# Side-chain replacements in a minibinder against a Streptomyces STAS domain protein

The target is a STAS domain-containing protein from Streptomyces, and the sequence used here may cover only one domain of it.

Target sequence: MENPTNAGTDQVLETNEPRFCVVPRTDRGISILRLSGDLDLTTVPLLMEAVNAAVHAEGRQRIVFDCTGLAFCDSSGLNFFLQLHKDADRTDGFVLAHVGTSFQGLLDLTGADQALTVTPDVDAALARLGPETI

The site is a largely helical surface that combines a leucine-rich patch with polar and charged neighbours. A 74-residue minibinder meets it with its first and third helices.

Starting binder sequence: SSWLRRILRNARERLRELLRRLAASGSGGEDVEIVREILDKFDNVDEDDDDEVIDILGKLQFVVQIAYRAARNQ

Co-folded model of the target and the binder:
């Protein structure tokens, strides 16, 4: 619920440390979205906005999700990546780099790594997506 | 879609395996109940409904720590 009563200072609860943040950059034509914090039902929309911005700017886009700072990822996060994979028209492919133990456990249990590409770091992800491949 | 059905079937088998491991270790409490409840949901999902499949796969978040503990006991 938005805070309809005189916002003022009460509306700035977000001025504390953000629960989730996406820092975009581009490297050799690939969008790298660095994720920090908790990816859950309330923060997935921020990730969606970052992906939409990346694909809008370039038309279609190859994406690396840099999970180095991702402290928590629940089912909403997994559902996001599975839906993104299912929607083959949205991106030119994407890779999850440097996933943490919690998210890796969910991937292992589901077997979703049979569909989602996971690499140990961003450099490996860029190599998998590299523009010089045939 | 065929890739989601493969993931679903793999996850279901892993849940069954987990339940067998918990039973073998003598675990009978909350962990068994959680896994059993989720496995029942997996048995009732419409495998042809991709959105329902993706949603049910998310229930596995409640099992991750149980699976981790069970693996250490084996």
């Amino acid at each position: 619920m938005e805070n309809p009563t005189n916002a003022g200072t009460d509306q700035v609860l977000e001025t504390n440390e953000p629960r989730f943040c996406v820092v975009p950059r581009t490297d050799r034509g690939i969008s790298i979205l660095r994720l920090s914090g908790d990816l859950d039902l309330t923060t997935v929309p921020l990730l969606m906005e970052a992906v939409n911005a990346a694909v809008h700017a370039e038309g279609r886009q190859r994406i690396v999700f840099d999970c180095t700072g991702l402290a928590f990822c629940d089912s909403s996060g997994l559902n996001f990546f599975l839906q993104l994979h299912k929607d083959a028209d949205r991106t030119d492919g994407f890779v999850l780099a440097h996933v943490g133990t919690s998210f890796q456990g969910l991937l292992d249990l589901t077997g979703a790594d049979q569909a989602l590409t996971v690499t140990p770091d961003v450099d490996a992800a860029l190599a998998r997506l590299g523009p010089e491949t045939i | 879609s065929s890739w989601l059905r493969r993931i679903l079937r793999n996850a279901r088998e892993r849940l069954r395996e987990l339940l067998r491991r918990l039973a073998a270790s003598g675990s009978g409490g909350e962990d068994v109940e959680i896994v059993r409840e989720i496995l029942d949901k997996f048995d009732n999902v419409d495998e042809d409904d991709d959105d329902e499949v993706i949603d049910i796969l998310g229930k596995l978040q409640f099992v991750v720590q149980i699976a981790y503990r069970a693996a250490r006991n084996q």

On binder helix 1, Trp3 rests against target Leu82, His85, Lys86 and Ala115, while Ile7, Ala11 and Arg14 follow the target segment from Asp108 to Ala112. On helix 3, binder Asp50, Asp51 and Ile54 face the target stretch from Asn79 to Lys86. Binder Leu57, Leu60, Val63 and Val64 together cover target Gly105, Leu106, Leu109 and Thr110, and binder Gln61 meets target Asp74 and Ser75.

All structures and binding outcomes described here are computed, and none is measured. Each mutant is made from and compared with the reference, the best design up to that point, which is initially the starting binder.

## 1. Arg14 to Tyr

The predicted change in binding for Arg14 to Tyr is a large decrease. In the reference, this helix 1 arginine hydrogen bonds to the backbone of target Asp108 and lies against target Leu109. The mutant cannot be placed on the target with confidence, so its contacts are unknown. A rigid aromatic ring may fit poorly where a slender, flexible chain lies. Arg14 is retained.

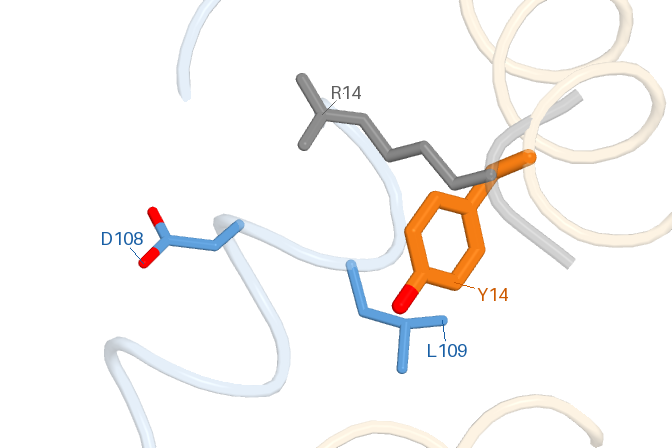
Binder Arg14 to Tyr beside target Asp108 and Leu109, with the old side chain in gray, the new one in orange and target residues in blue. The close-ups each come from a single predicted structure, whose polar contacts are dashed; a bond that most other predictions lack is treated as absent in the text.

## 2. Ile54 to Gln

Ile54 to Gln is predicted to be strongly affinity-reducing. The isoleucine, on helix 3, sits against target Asn79, Leu82 and Gln83, whereas the mutant yields no reliable bound arrangement. Although two of these neighbours are polar, their carbon atoms can still pack with a compact hydrophobic group, and a flexible amide is probably a poor substitute. The reference is unchanged.

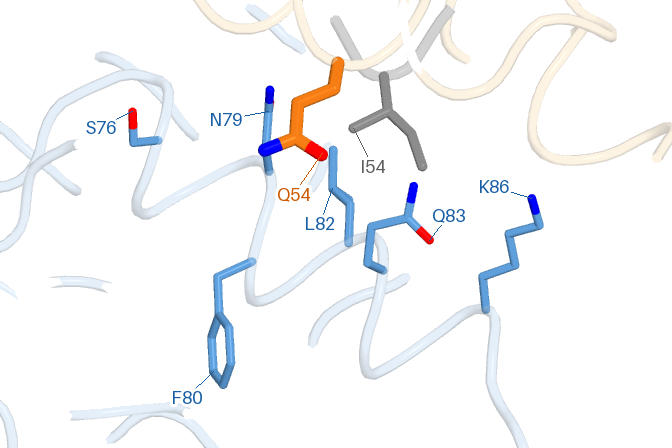
Binder Ile54 to Gln, laid onto the earlier design's pose, near target residues including Asn79, Leu82 and Gln83.

## 3. Leu57 to Val

Once Leu57 to Val is made, the modelled interaction with the target is weakened. Leucine extends from helix 3 to rest against target Thr110, but the shorter valine only grazes target Ser75, Leu78 and Thr110. Binder Ala11 also loses its contact with Thr110, and binder Asp51 its salt bridge to target Lys86, suggesting that the interface loosens beyond the replaced residue. The replacement is dropped.

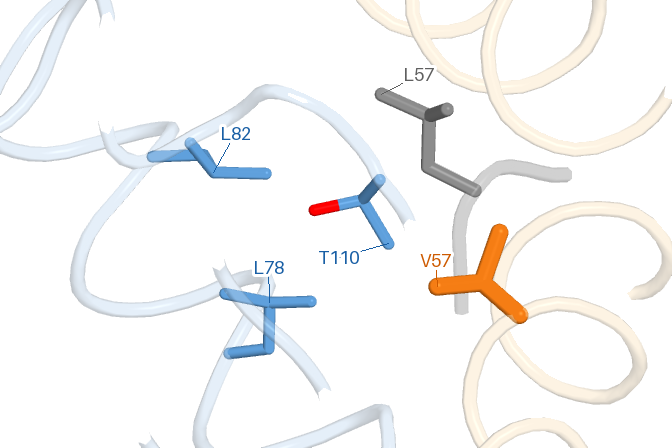
Binder Leu57 to Val with target Leu78, Leu82 and Thr110.

## 4. Val63 to Pro

The Val63 to Pro mutant looks like a step backward in predicted binding. On helix 3, the valine's contact with target Leu109 dwindles to a light touch. Binder Val64 gains contact with that leucine, but binder Ala11 leaves target Thr110 and binder Asp51 loses its hydrogen bond to target Gln83. Proline lacks a backbone amide hydrogen and may alter how the helix sits in this reference. Val63 stays.

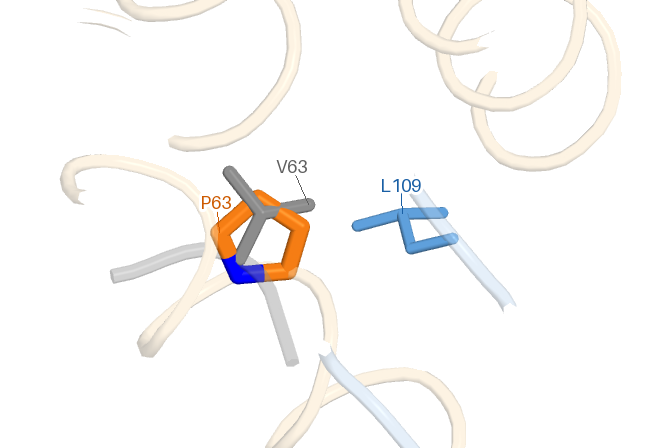
Binder Val63 to Pro next to target Leu109.

## 5. Ala11 to Leu

The Ala11 to Leu mutant is computed to bind far worse. The alanine methyl on helix 1 lies directly against target Thr110, and with leucine no dependable complex emerges. The likely explanation is steric: where a helix approaches the target this closely, a larger side chain may hold the surfaces apart. Ala11 is kept.

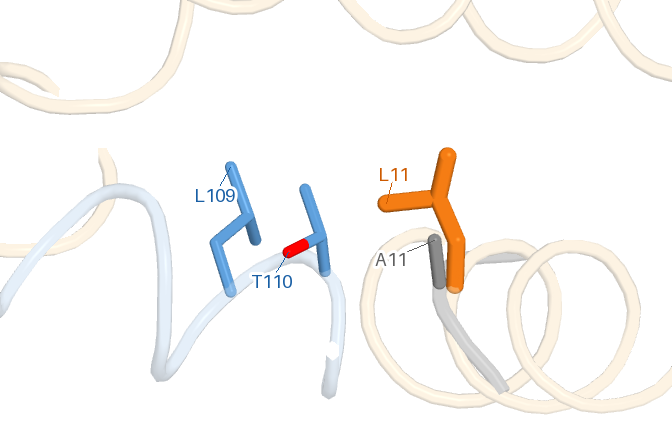
Binder Ala11 to Leu facing target Leu109 and Thr110.

## 6. Leu57 to Tyr

Leu57 to Tyr, when placed in the reference, shifts predicted binding very unfavorably. Leucine contacts target Thr110, but the mutant's position on the target is too uncertain for contacts to be assigned. Together with the valine result, this suggests a space that a short side chain fills poorly and a bulky ring overfills. The reference stands.

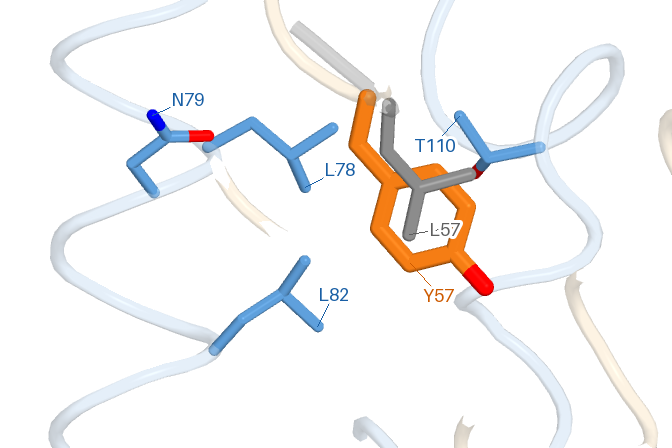
Binder Leu57 to Tyr, laid onto the earlier design's pose, with target Leu78, Asn79, Leu82 and Thr110.

## 7. Gln61 to Asp

The predicted change in binding for Gln61 to Asp is an increase. Both residues hydrogen bond from helix 3 to the backbone and side chain of target Ser75. The carboxylate may be the better acceptor, enough to offset its closeness to the like charge of target Asp74.

Elsewhere, the backbone of binder Ile54 gains a hydrogen bond to target Asn79, while its side chain loses contact with target Leu82. Binder Ala11 parts from target Thr110, and binder Asp51 no longer bonds to target Gln83. The mutant becomes the reference.

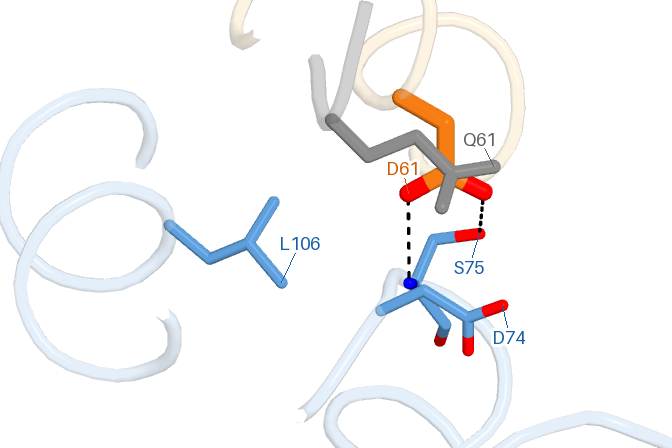
Binder Gln61 to Asp with target Asp74, Ser75 and Leu106.

## 8. Gly58 to Leu

Gly58 to Leu is computed to be strongly affinity-reducing. The helix 3 glycine makes only glancing contact with target Ser75 and Asn79, while leucine settles against Ser75. This added contact does not explain the loss, although it falls on the same serine that binder Asp61 engages. Gly58 is retained.

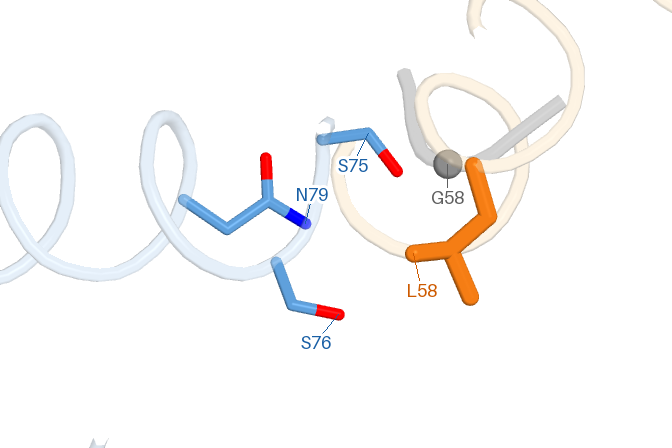
Binder Gly58 to Leu beside target Ser75, Ser76 and Asn79.

## 9. Leu57 to Ala and Leu60 to Phe

Once Leu57 to Ala and Leu60 to Phe are made, the predicted interaction is severely undermined. In the current reference, binder Leu57 skims target Ser75, Asn79, Leu82 and Thr110, and binder Leu60 skims target Leu106, Leu109 and Thr110. The mutant has no well-defined placement. A gap at one position or crowding at the other could be responsible, but the effects cannot be separated. Neither replacement is kept.

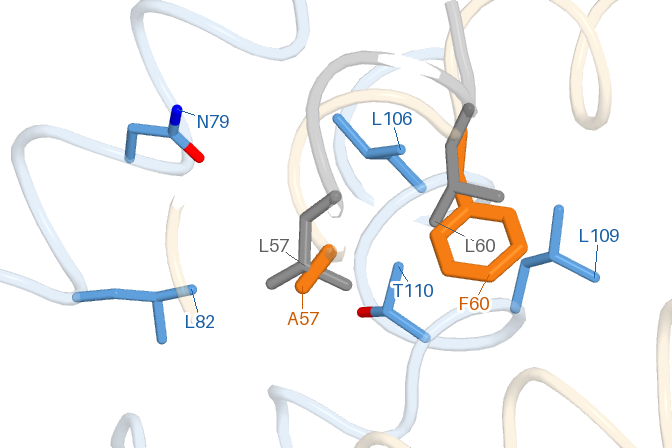
Binder Leu57 to Ala and Leu60 to Phe with target Asn79, Leu82, Leu106, Leu109 and Thr110.

## 10. Arg6 to Val

The Arg6 to Val mutant looks like a large step backward in modelled binding. Both side chains merely brush target Gln114, so the contacts do not account for the result. Valine's lower helix propensity or the loss of a surface charge might affect helix 1, though both explanations are conjecture. Arg6 stays.

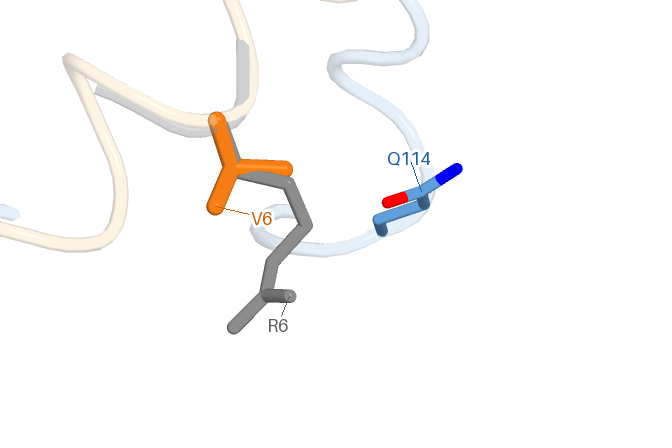
Binder Arg6 to Val near target Gln114.

## 11. Ile54 to His and Gly58 to Tyr

The mutant combining Ile54 to His and Gly58 to Tyr is expected to bind far worse. Histidine still lies against target Asn79, but lacks the isoleucine's backbone hydrogen bond to it and its contact with target Gln83. Tyrosine hardly meets target Ser75. The backbone of binder Leu57 gains a hydrogen bond to Ser75, while binder Asp50 loses contact with target Lys86. Two rings one turn apart may reseat helix 3, though neither can be blamed alone. Both are discarded.

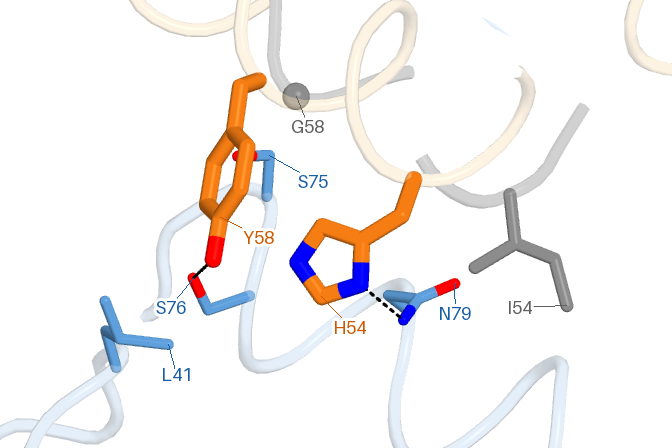
Binder Ile54 to His and Gly58 to Tyr, with the old binder laid onto the new pose, near target Leu41, Ser75, Ser76 and Asn79.

## 12. Leu57 to His

Leu57 to His, when placed in the reference, shifts computed binding sharply downward. Histidine trades the leucine's faint contacts with target Ser75, Asn79, Leu82 and Thr110 for firmer contact with Thr110, which does not itself explain the decline. As with tyrosine, a rigid ring may be the wrong shape, and its polar atoms find no hydrogen bond on the target. The reference is unchanged.

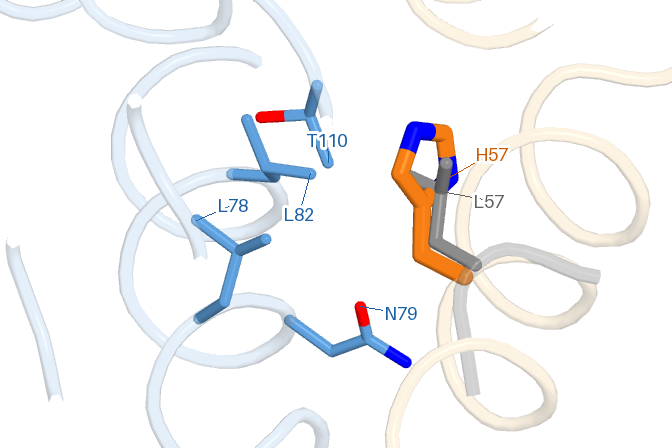
Binder Leu57 to His among target Leu78, Asn79, Leu82 and Thr110.

## 13. Asn10 to His

The predicted change in binding for Asn10 to His is an increase. The helix 1 asparagine is only loosely in touch with target Leu109, Thr110, Gly111 and Gln114. Histidine hydrogen bonds to the backbone of target Asp108 and lies against Thr110 and Gly111. Its ring plausibly supplies both the reach for that bond and a flat face suited to the surface at a glycine. His10 joins Asp61 in the new reference.

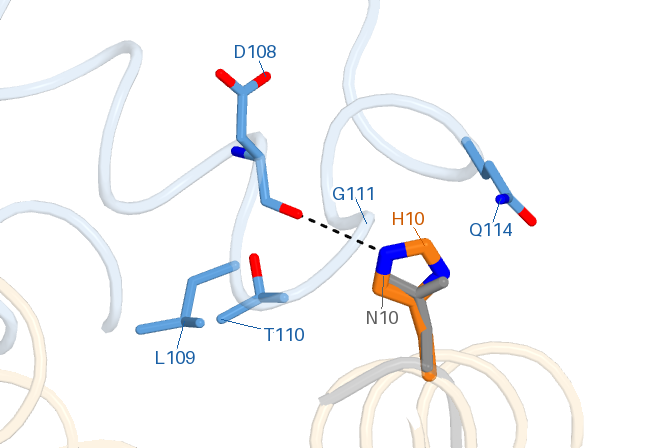
Binder Asn10 to His with target Asp108, Leu109, Thr110, Gly111 and Gln114.

## 14. Leu57 to Asn and Tyr68 to Arg

Together, Leu57 to Asn and Tyr68 to Arg are predicted to be affinity-enhancing. Asparagine replaces the leucine's marginal contacts with a hydrogen bond to target Asn79. Arginine just reaches target Ser102, where the tyrosine has no consistent target contact. A polar group of roughly leucine's shape that finds a partner is an appealing explanation, but neither replacement is tested alone, so the gain belongs to the pair. Both are carried forward.

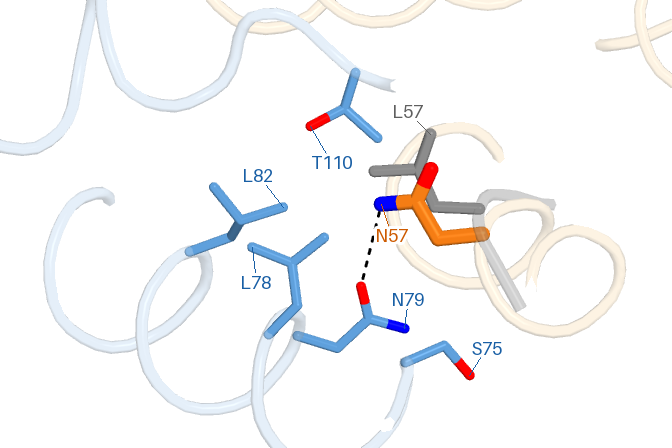
Binder Leu57 to Asn with target Ser75, Leu78, Asn79, Leu82 and Thr110.

## 15. Trp3 to Met

Once Trp3 to Met is made, the modelled interaction is greatly weakened. Methionine keeps the tryptophan's contacts with target Leu82, His85 and Ala115 but loses target Lys86, and binder Ile7 gains contact with Leu82. The broad, rigid indole probably covers this patch in a way that a thin, flexible chain cannot, even though both are hydrophobic. Trp3 is retained.

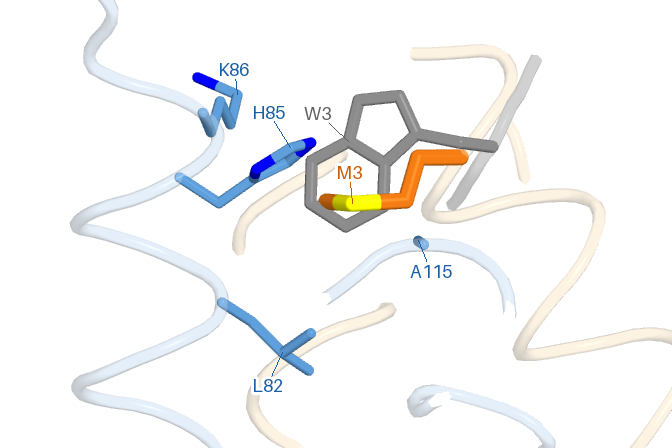
Binder Trp3 to Met against target Leu82, His85, Lys86 and Ala115.

## 16. Arg14 to Lys

The Arg14 to Lys mutant looks about level with the reference in predicted binding. Here the arginine rests against target Leu109 without its original hydrogen bond to the target Asp108 backbone, which binder His10 now engages. Lysine keeps the Leu109 contact, suggesting that either long, flexible, positively charged chain serves. The reference keeps Arg14.

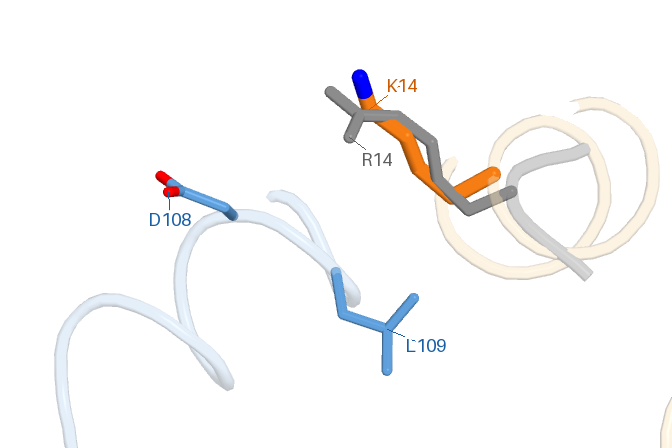
Binder Arg14 to Lys beside target Asp108 and Leu109.

## 17. Val63 to Pro

Made from the current reference, the Val63 to Pro mutant is predicted to bind about the same. Valine now only grazes target Leu109, and proline does likewise. The contrast with mutant 4 may arise because valine has less contact to lose in this background. The replacement is not adopted.

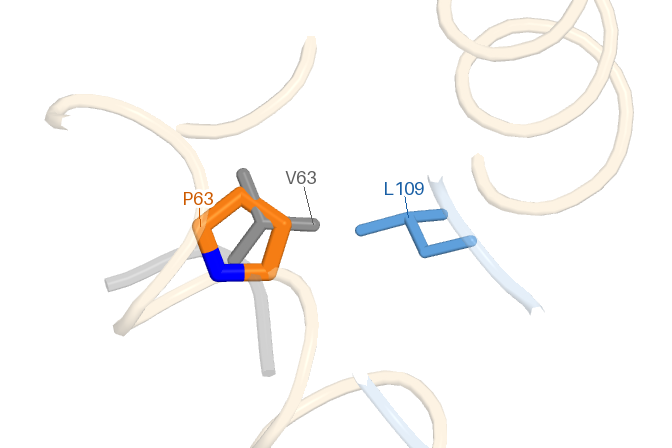
Binder Val63 to Pro with target Leu109.

## 18. Gly58 to Leu

Gly58 to Leu, when placed in the current reference, leaves predicted binding roughly where it is. Leucine again exchanges glycine's faint contacts with target Ser75 and Asn79 for closer contact with Ser75. The same local change accompanies a large loss in mutant 8, so these contacts do not explain the difference. The intervening replacements at binder positions 10, 57 and 68 presumably alter what is tolerated. Gly58 stays.

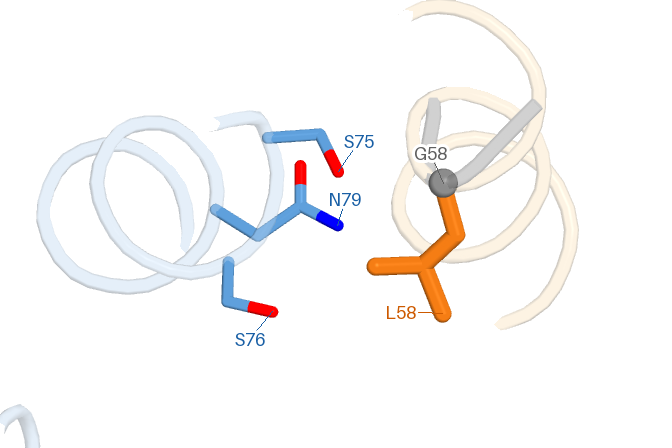
Binder Gly58 to Leu with target Ser75, Ser76 and Asn79.

## The final design and what the target favors

The best design overall is mutant 14, which carries Asn10 to His, Leu57 to Asn, Gln61 to Asp and Tyr68 to Arg. It is predicted to bind far better than the starting binder, and its interface is modelled with confidence.

Final binder sequence: SSWLRRILRHARERLRELLRRLAASGSGGEDVEIVREILDKFDNVDEDDDDEVIDINGKLDFVVQIARRAARNQ

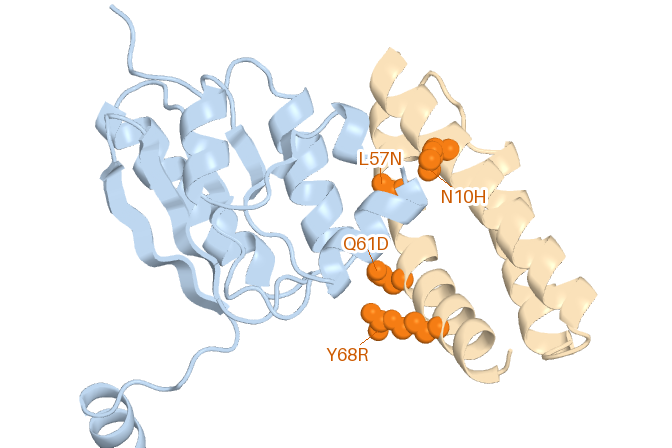
The whole final complex, with the target in pale blue, the binder in pale orange and the side chains that differ from the start as orange spheres.

On binder helix 1, the predictions favor a broad aromatic side chain at position 3, where tryptophan covers target Leu82, His85, Lys86 and Ala115. Histidine at position 10 bonds to the target Asp108 backbone, and arginine or lysine at position 14 lies along target Leu109. Binder Ile7 adds hydrophobic contact with target Thr110 and Ala112, although no alternative is tested.

On helix 3, they favor isoleucine at position 54 against target Asn79 and Gln83, and a short acceptor, aspartate, at position 61 for target Ser75. Asparagine at position 57 bonds to target Asn79, with support only in combination with binder Arg68. Binder Asp50 and Leu60 complete the interface at target Lys86 and Leu109, respectively.

The predictions disfavor leucine in place of the small binder Ala11, tyrosine at position 14, glutamine at 54, valine or the tested rings at 57, and valine at 6 despite its scant contact. Leucine at 58 and proline at 63 are costly in one background and neutral in another, with no predicted gain in either. Overall, the models favor keeping well-fitted hydrophobic contacts while placing compact polar groups where they can hydrogen bond to the target.